The target is the small oxygenase component of salicylate 5-hydroxylase from Embleya: MSEQQVFEHEVVQPRTAPTSGTRTYDPALMERVRGFYADWAACLDEDRYRDWLGFFHKDAEYSVTDRENTDTGLYLTKERGVVALQVRAAYLSGYWRMRRKPRVHLIGNLRVFVESDGTLNVRASVVLVRTGLDGHSQVHAAGTYDDLLAAKGEGFEILRHAVVLDADVQPYDMTDIV

The starting design is a 65-residue minibinder: MYISLGMSKEEIKERVREVLESAPDGEPVLVFTDLGRTLYIDKDADEEKVFEGVVREVRKLKRRN

Structure prediction before any mutation:
Amino acid sequence: MSEQQVFEHEVVQPRTAPTSGTRTYDPALMERVRGFYADWAACLDEDRYRDWLGFFHKDAEYSVTDRENTDTGLYLTKERGVVALQVRAAYLSGYWRMRRKPRVHLIGNLRVFVESDGTLNVRASVVLVRTGLDGHSQVHAAGTYDDLLAAKGEGFEILRHAVVLDADVQPYDMTDIV
Amino acid sequence: MYISLGMSKEEIKERVREVLESAPDGEPVLVFTDLGRTLYIDKDADEEKVFEGVVREVRKLKRRN
Repeated sequence: MSEQQVFEHEVVQPRTAPTSGTRTYDPALMERVRGFYADWAACLDEDRYRDWLGFFHKDAEYSVTDRENTDTGLYLTKERGVVALQVRAAYLSGYWRMRRKPRVHLIGNLRVFVESDGTLNVRASVVLVRTGLDGHSQVHAAGTYDDLLAAKGEGFEILRHAVVLDADVQPYDMTDIV
Repeated sequence: MYISLGMSKEEIKERVREVLESAPDGEPVLVFTDLGRTLYIDKDADEEKVFEGVVREVRKLKRRN
């Protein structure tokens, strides 16, 4: 049996789940969401993990899967609660102090959908670039965010940060936060 | 749960069924392979979808090794 017959019977699903909520184009809201992700990424890329943890609701979910597994229930990582994120952040803080690998999260192509309860479904593209000790910068991960945000004062807090990676065969250490 | 790269589709299906039937509610299931790769499975995931996913991941590992 050919591999093509098997894969053609399993229709490739969209990179992320179908969106819910009402698409918004409100410039003020879009700018606030864009700024939120800029601040979130800056905290990560500058190793300011205490500040980065402050973006999350205490029961927030973090997950990473790939394009083929958006509907299978398989994950490269899945963590619930800010306490689990604190553990990961502590590990990265100690580990990177000894290794020093600069990284950059480039986040764009934002689309925001407003749920009936006022939470925001956010879809975005991400490219994570890392620079090795040899000075070469390389794409470490590329994919899509499928996030859920709630309002918190003048800003937002993350209820779900779900990443769908494009890599389909690369084994890699998912220690880094995408 | 342990998945060997040498397992047949039928063996994988049986292991997936057994794990999903016996795993504690609310906890993701850790999956180990011959290559040490760890995957997480949602306890509430559809059995056939999990099976398809695991088979696909095993095939990807075989193609690279």

The target site centers on a strand carrying L74, Y75, L76 and T77. Around it lie acidic D66, E68, D71 and D168, basic K78 and R80, and the rings of P171 and Y172. The binder meets it mainly with strand 3 and helix 2. Below, residues numbered up to 65 are the binder's, and higher ones are the target's. All structures and outcomes are computed predictions, with nothing measured in a laboratory.

Problem: Do Y40D, V50F and G53L give the starting design improved recognition of the target?

Solution: No, predicted recognition worsens, and the mutant has no reliable placement. Y40, on strand 3, pairs its backbone with target Y75 and rests against Y75, L76 and T77, packing that aspartate probably cannot supply. The helix 2 substitutions may also crowd T72 and L74.

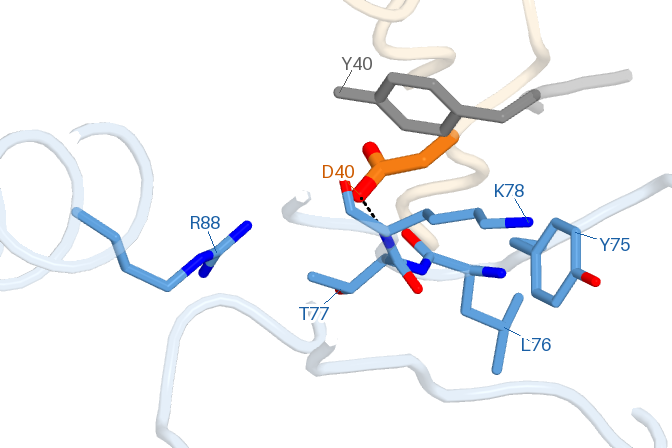
Y40D beside target Y75, L76 and T77, with the old side chain gray, the new one orange and target residues blue. Each close-up shows one of several predicted models, with close polar atoms joined by dashes; the description keeps to bonds found in a majority of the models.

Problem: Are I41R, D42I and R64I likely to be harmful to binding?

Solution: Yes, likely harmful, with the bound arrangement left uncertain. Strand residue I41 touches target L74, loop residue D42 forms a salt bridge with K78, and helical R64 touches V169. Placing charge beside a leucine while removing it beside a lysine plausibly mismatches both.

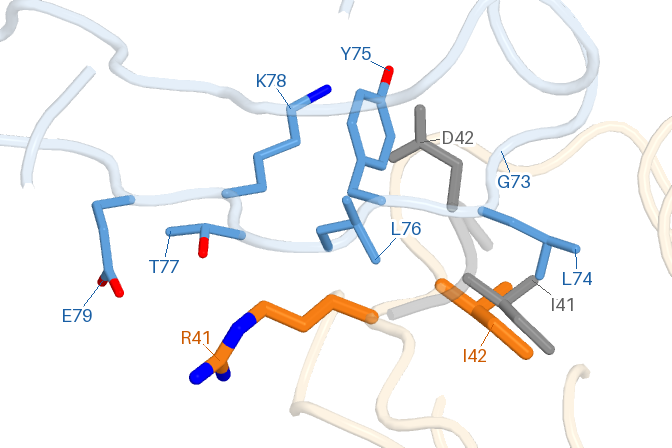
I41R and D42I near target G73, L74, Y75 and K78.

Problem: If the best design so far acquires D42L, G53T and V54Y, which direction would binding move?

Solution: Downward, most likely, and no convincing complex emerges. Leucine cannot keep the D42 salt bridge to target K78. On helix 2, G53 and V54 both face L74, where larger side chains may not fit.

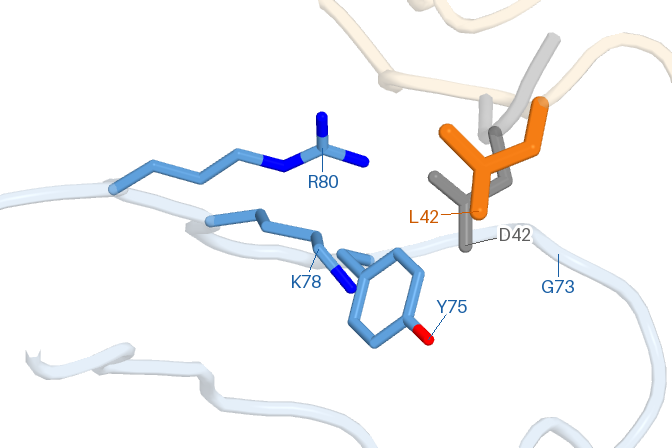
D42L near target G73, Y75, K78 and R80.

Problem: Do E27D and L39F confer improved recognition of the target?

Solution: Yes, predicted recognition improves greatly, and both substitutions are kept. Loop residue E27 has no lasting contact, whereas the shorter D27 lies against target K78 and forms a salt bridge with R80. On strand 3, L39 only grazes Y75 and L76, while F39 packs against L74 and L76. These additions apparently outweigh the lost salt bridges from D42 to K78 and K60 to D66, though neither substitution is tested alone.

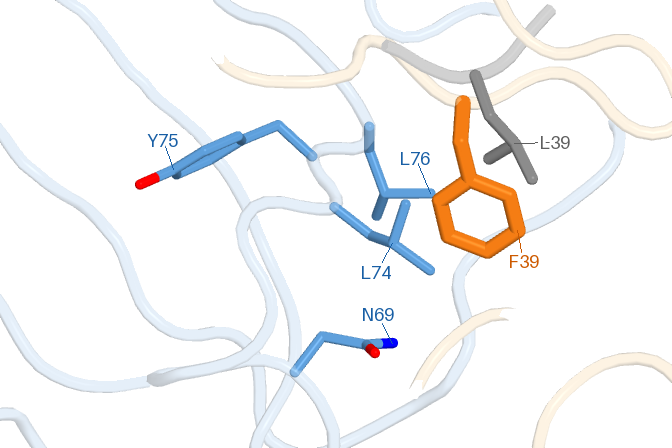
L39F near target L74, Y75 and L76.

Problem: Are R37V, D44E and R56E likely to be harmful to binding?

Solution: Yes, likely very harmful. R56, on helix 2, lies against target E68 and hydrogen-bonds to its backbone; E56 instead brings like charges together. Repulsion, with the loss of the D27 bridge to R80, may outweigh the new contact between strand residue V37 and Y172. Loop position 44 makes no stable contact either way.

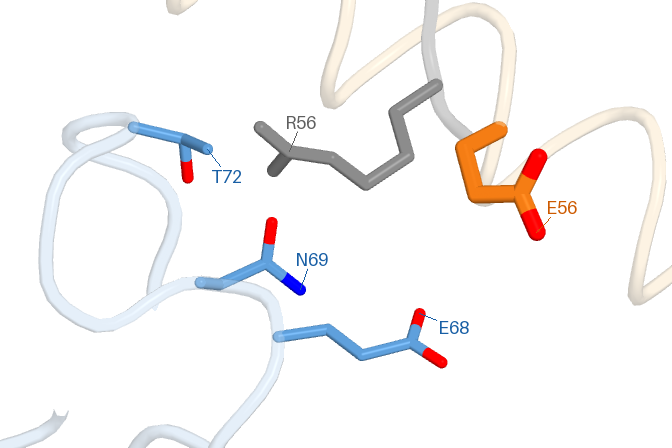
R56E near target E68, N69 and T72.

Problem: Suppose the best design so far acquires Y40L, D44L and E57R. Which way would binding move?

Solution: Sharply downward, most likely. L40 preserves backbone pairing with target Y75, L44 stays uninvolved, and helical R57 replaces a like-charge approach to D66 with a salt bridge. Those contacts alone hardly explain the drop. However, positions 39 and 40 both lose their packing against L76, and D27 loses R80, which may matter more.

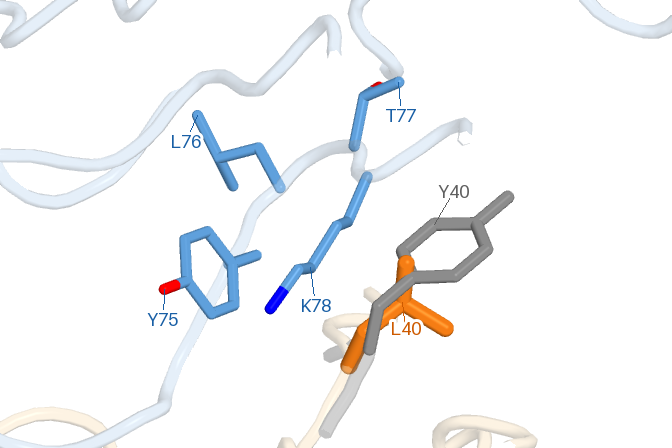
Y40L near target Y75, L76, T77 and K78.

Problem: Do R37I, E57M and R64E confer improved recognition of the target?

Solution: Yes, recognition is predicted to improve, and all three carry forward. E57 hydrogen-bonds to target N69 but sits near acidic D66 and E68; neutral M57 packs against V169 and presumably relieves that repulsion. Salt bridges also form from D42 to K78 and K60 to D168. I37 makes no stable contact and E64 approaches the like-charged D168, so M57 is the plausible contributor, although it is not isolated.

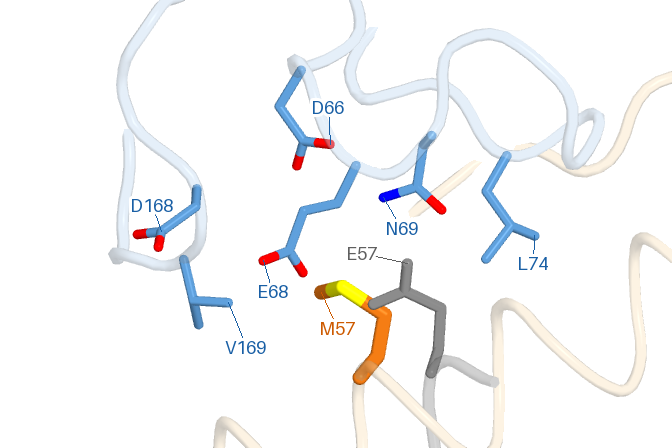
E57M near target D66, E68, N69 and V169.

Problem: Are F39V, D46F and K60D likely to be harmful to binding?

Solution: Yes, likely severely harmful, with no dependable docking. K60, on helix 2, pairs with target E68 and D168, both of which aspartate should repel. Valine also removes the F39 ring from Y75 and L76. Loop residue D46 has no regular contact to lose.

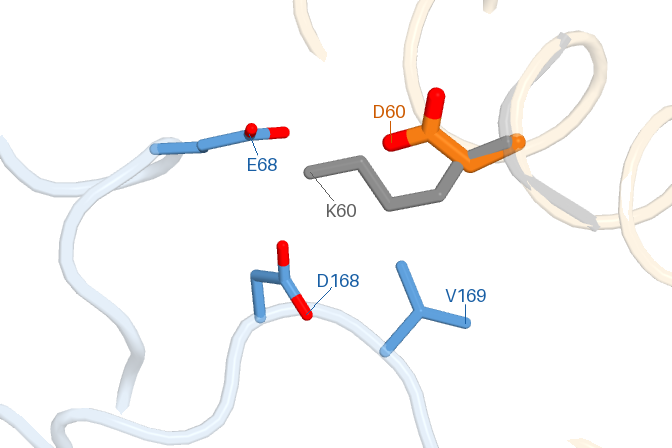
K60D near target E68, D168 and V169, with the mutant overlaid on the earlier design's pose.

Problem: With D42R, G53P and K60R added to the best design so far, where would binding go?

Solution: Far downward, most likely, and the binder's position becomes unclear. D42 now pairs with target K78 and R80, so arginine would face its own charge. Proline may disrupt helix 2. K60R preserves charge, but its effect cannot be separated.

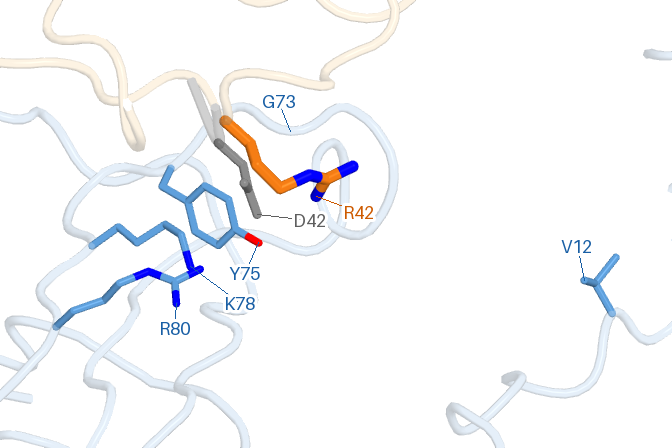
D42R near target G73, Y75, K78 and R80.

Problem: Do Y40F, D42H and D46H confer improved recognition of the target?

Solution: No, modelled recognition worsens greatly. F40 and H42 retain their backbone hydrogen bonds to target Y75 and G73, and position 46 remains out of contact. However, H42 lacks the aspartate's salt bridges to K78 and R80, and F39 slips off Y75. This suggests that the charge at 42 matters, although the missing Y40 hydroxyl could contribute.

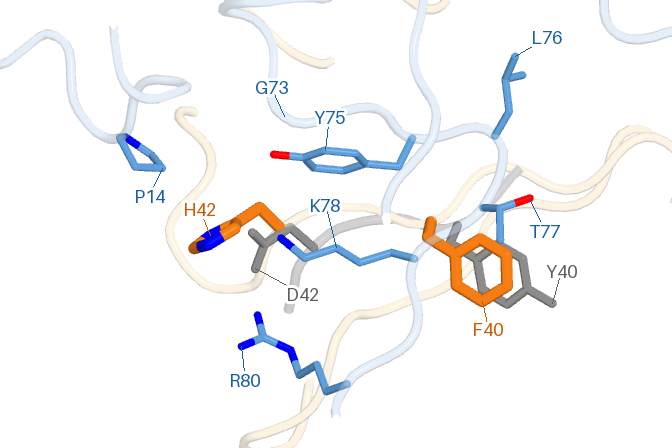
Y40F and D42H near target G73, Y75, L76, K78 and R80.

Problem: Are K43Y and K49F likely to be harmful to binding?

Solution: Yes, likely very harmful, leaving no trustworthy model of the complex. Replacing loop residue K43 removes a positive charge near target R80, which seems helpful. But K49, on helix 2, forms a salt bridge with D71 that phenylalanine cannot, and this may be the greater cost.

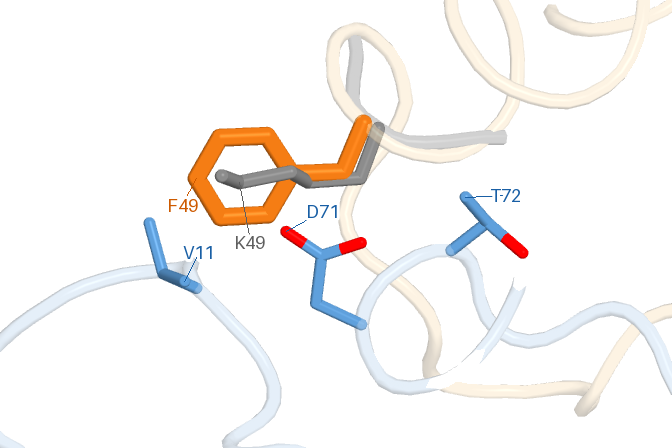
K49F near target D71 and T72, with the mutant superimposed on the earlier design's pose.

Problem: If the best design so far acquires L30P, E52K and G53A, which direction would binding move?

Solution: Upward, most likely, and all three are retained. G53 only brushes the target, whereas A53 settles against T72 and L74. Its methyl group may fill a small gap, and alanine generally suits helices better than glycine. Neither P30 on strand 2 nor K52 on helix 2 holds a contact, though indirect effects remain possible. Elsewhere, G26 gains a backbone hydrogen bond to R80, P28 meets K78 and I37 meets Y172, while D27 releases R80 and F39 leaves Y75 and L76.

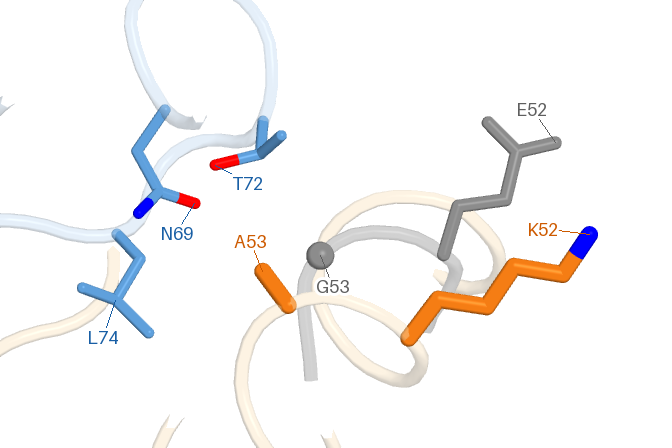
G53A and E52K with target N69, T72 and L74.

Problem: Do P28Q, A53S and N65L confer improved recognition of the target?

Solution: No, computed recognition is much worse, without a well-defined binding mode. Glutamine may lose the fit of loop residue P28 against target K78, while serine puts a polar hydroxyl beside nonpolar L74. Terminal N65 only skims Y172.

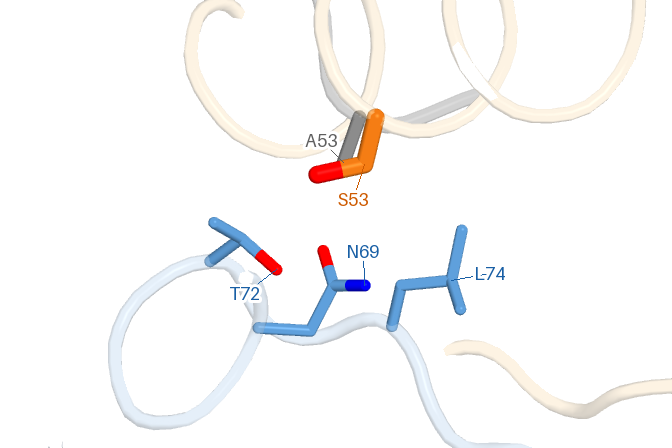
A53S near target N69, T72 and L74, with the mutant placed in the earlier design's pose.

Problem: Are I41F, V50W and L61I likely to be harmful to binding?

Solution: Yes, likely highly harmful, and the mutant cannot be placed reliably. I41 packs against target L74, with V50 at the edge of the same patch, so two large rings may overfill it. Isoleucine's branching could also disturb the contact of helical L61 with Y172.

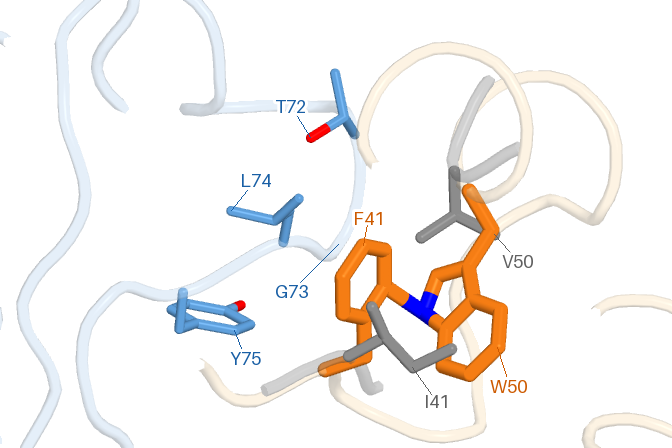
I41F and V50W near target T72, G73, L74 and Y75, overlaid on the earlier design's pose.

Problem: Suppose the best design so far gains I41Q, A53M and N65F. Which way would binding move?

Solution: Steeply downward, most likely, with no clear docking arrangement. I41 and A53 both touch target L74. Glutamine makes one partner polar, and methionine probably makes the other too long. N65 has little contact to lose.

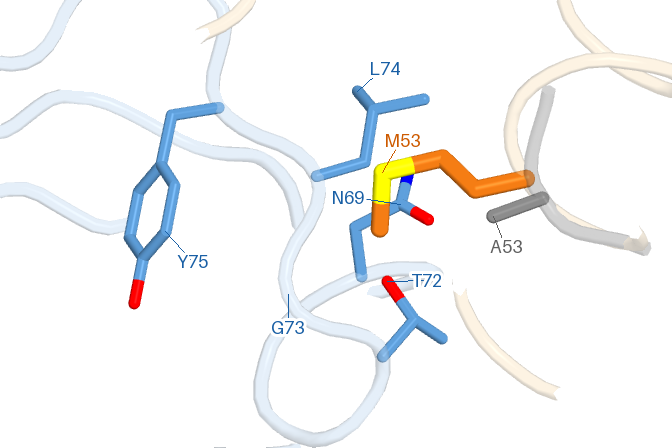
A53M near target N69, T72 and L74, with the mutant set onto the earlier design's pose.

Problem: Do D42T, A53L and V54F confer improved recognition of the target?

Solution: No, expected recognition falls sharply, and the complex is poorly defined. Threonine cannot reproduce the D42 salt bridge to target K78. Leucine and phenylalanine add bulk where helix 2 approaches T72 and L74, possibly pushing it away.

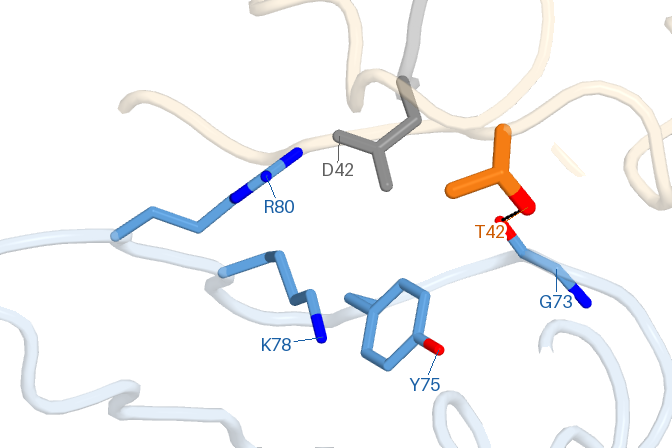
D42T near target G73, Y75, K78 and R80.

The best design overall carries E27D, L30P, R37I, L39F, E52K, G53A, E57M and R64E, and is predicted to bind far better than the start: MYISLGMSKEEIKERVREVLESAPDGDPVPVFTDLGITFYIDKDADEEKVFKAVVRMVRKLKREN

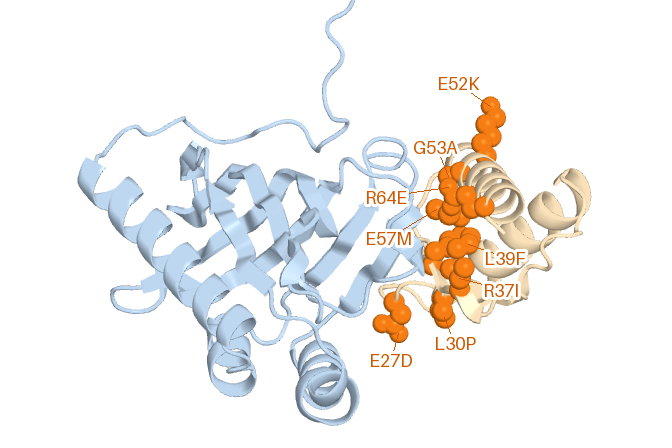
The final complex, with the target pale blue, the binder pale orange and side chains that differ from the start as orange spheres.

The predictions favor a binder that pairs its backbone with target Y75 and G73 through positions 40 and 42, with tyrosine at 40 covering L76 and T77 and aspartate at 42 facing K78. They favor fitted nonpolar side chains around target L74: F39, I41, a small A53 and M57, which also reaches P171. At the edges, binder I37 and L61 meet Y172, P28 meets K78, and the G26 backbone meets R80. Positive K49, R56 and K60 complement target D71, E68, and D66 with D168, respectively.

Because the substitutions come in groups, single-position lessons remain inferences. The predictions argue against losing the negative charge at 42 or the positive charge at 49, placing acids at 40, 56 or 60, making 41 polar, and adding bulk at 50 or 54 or anything larger than alanine at 53.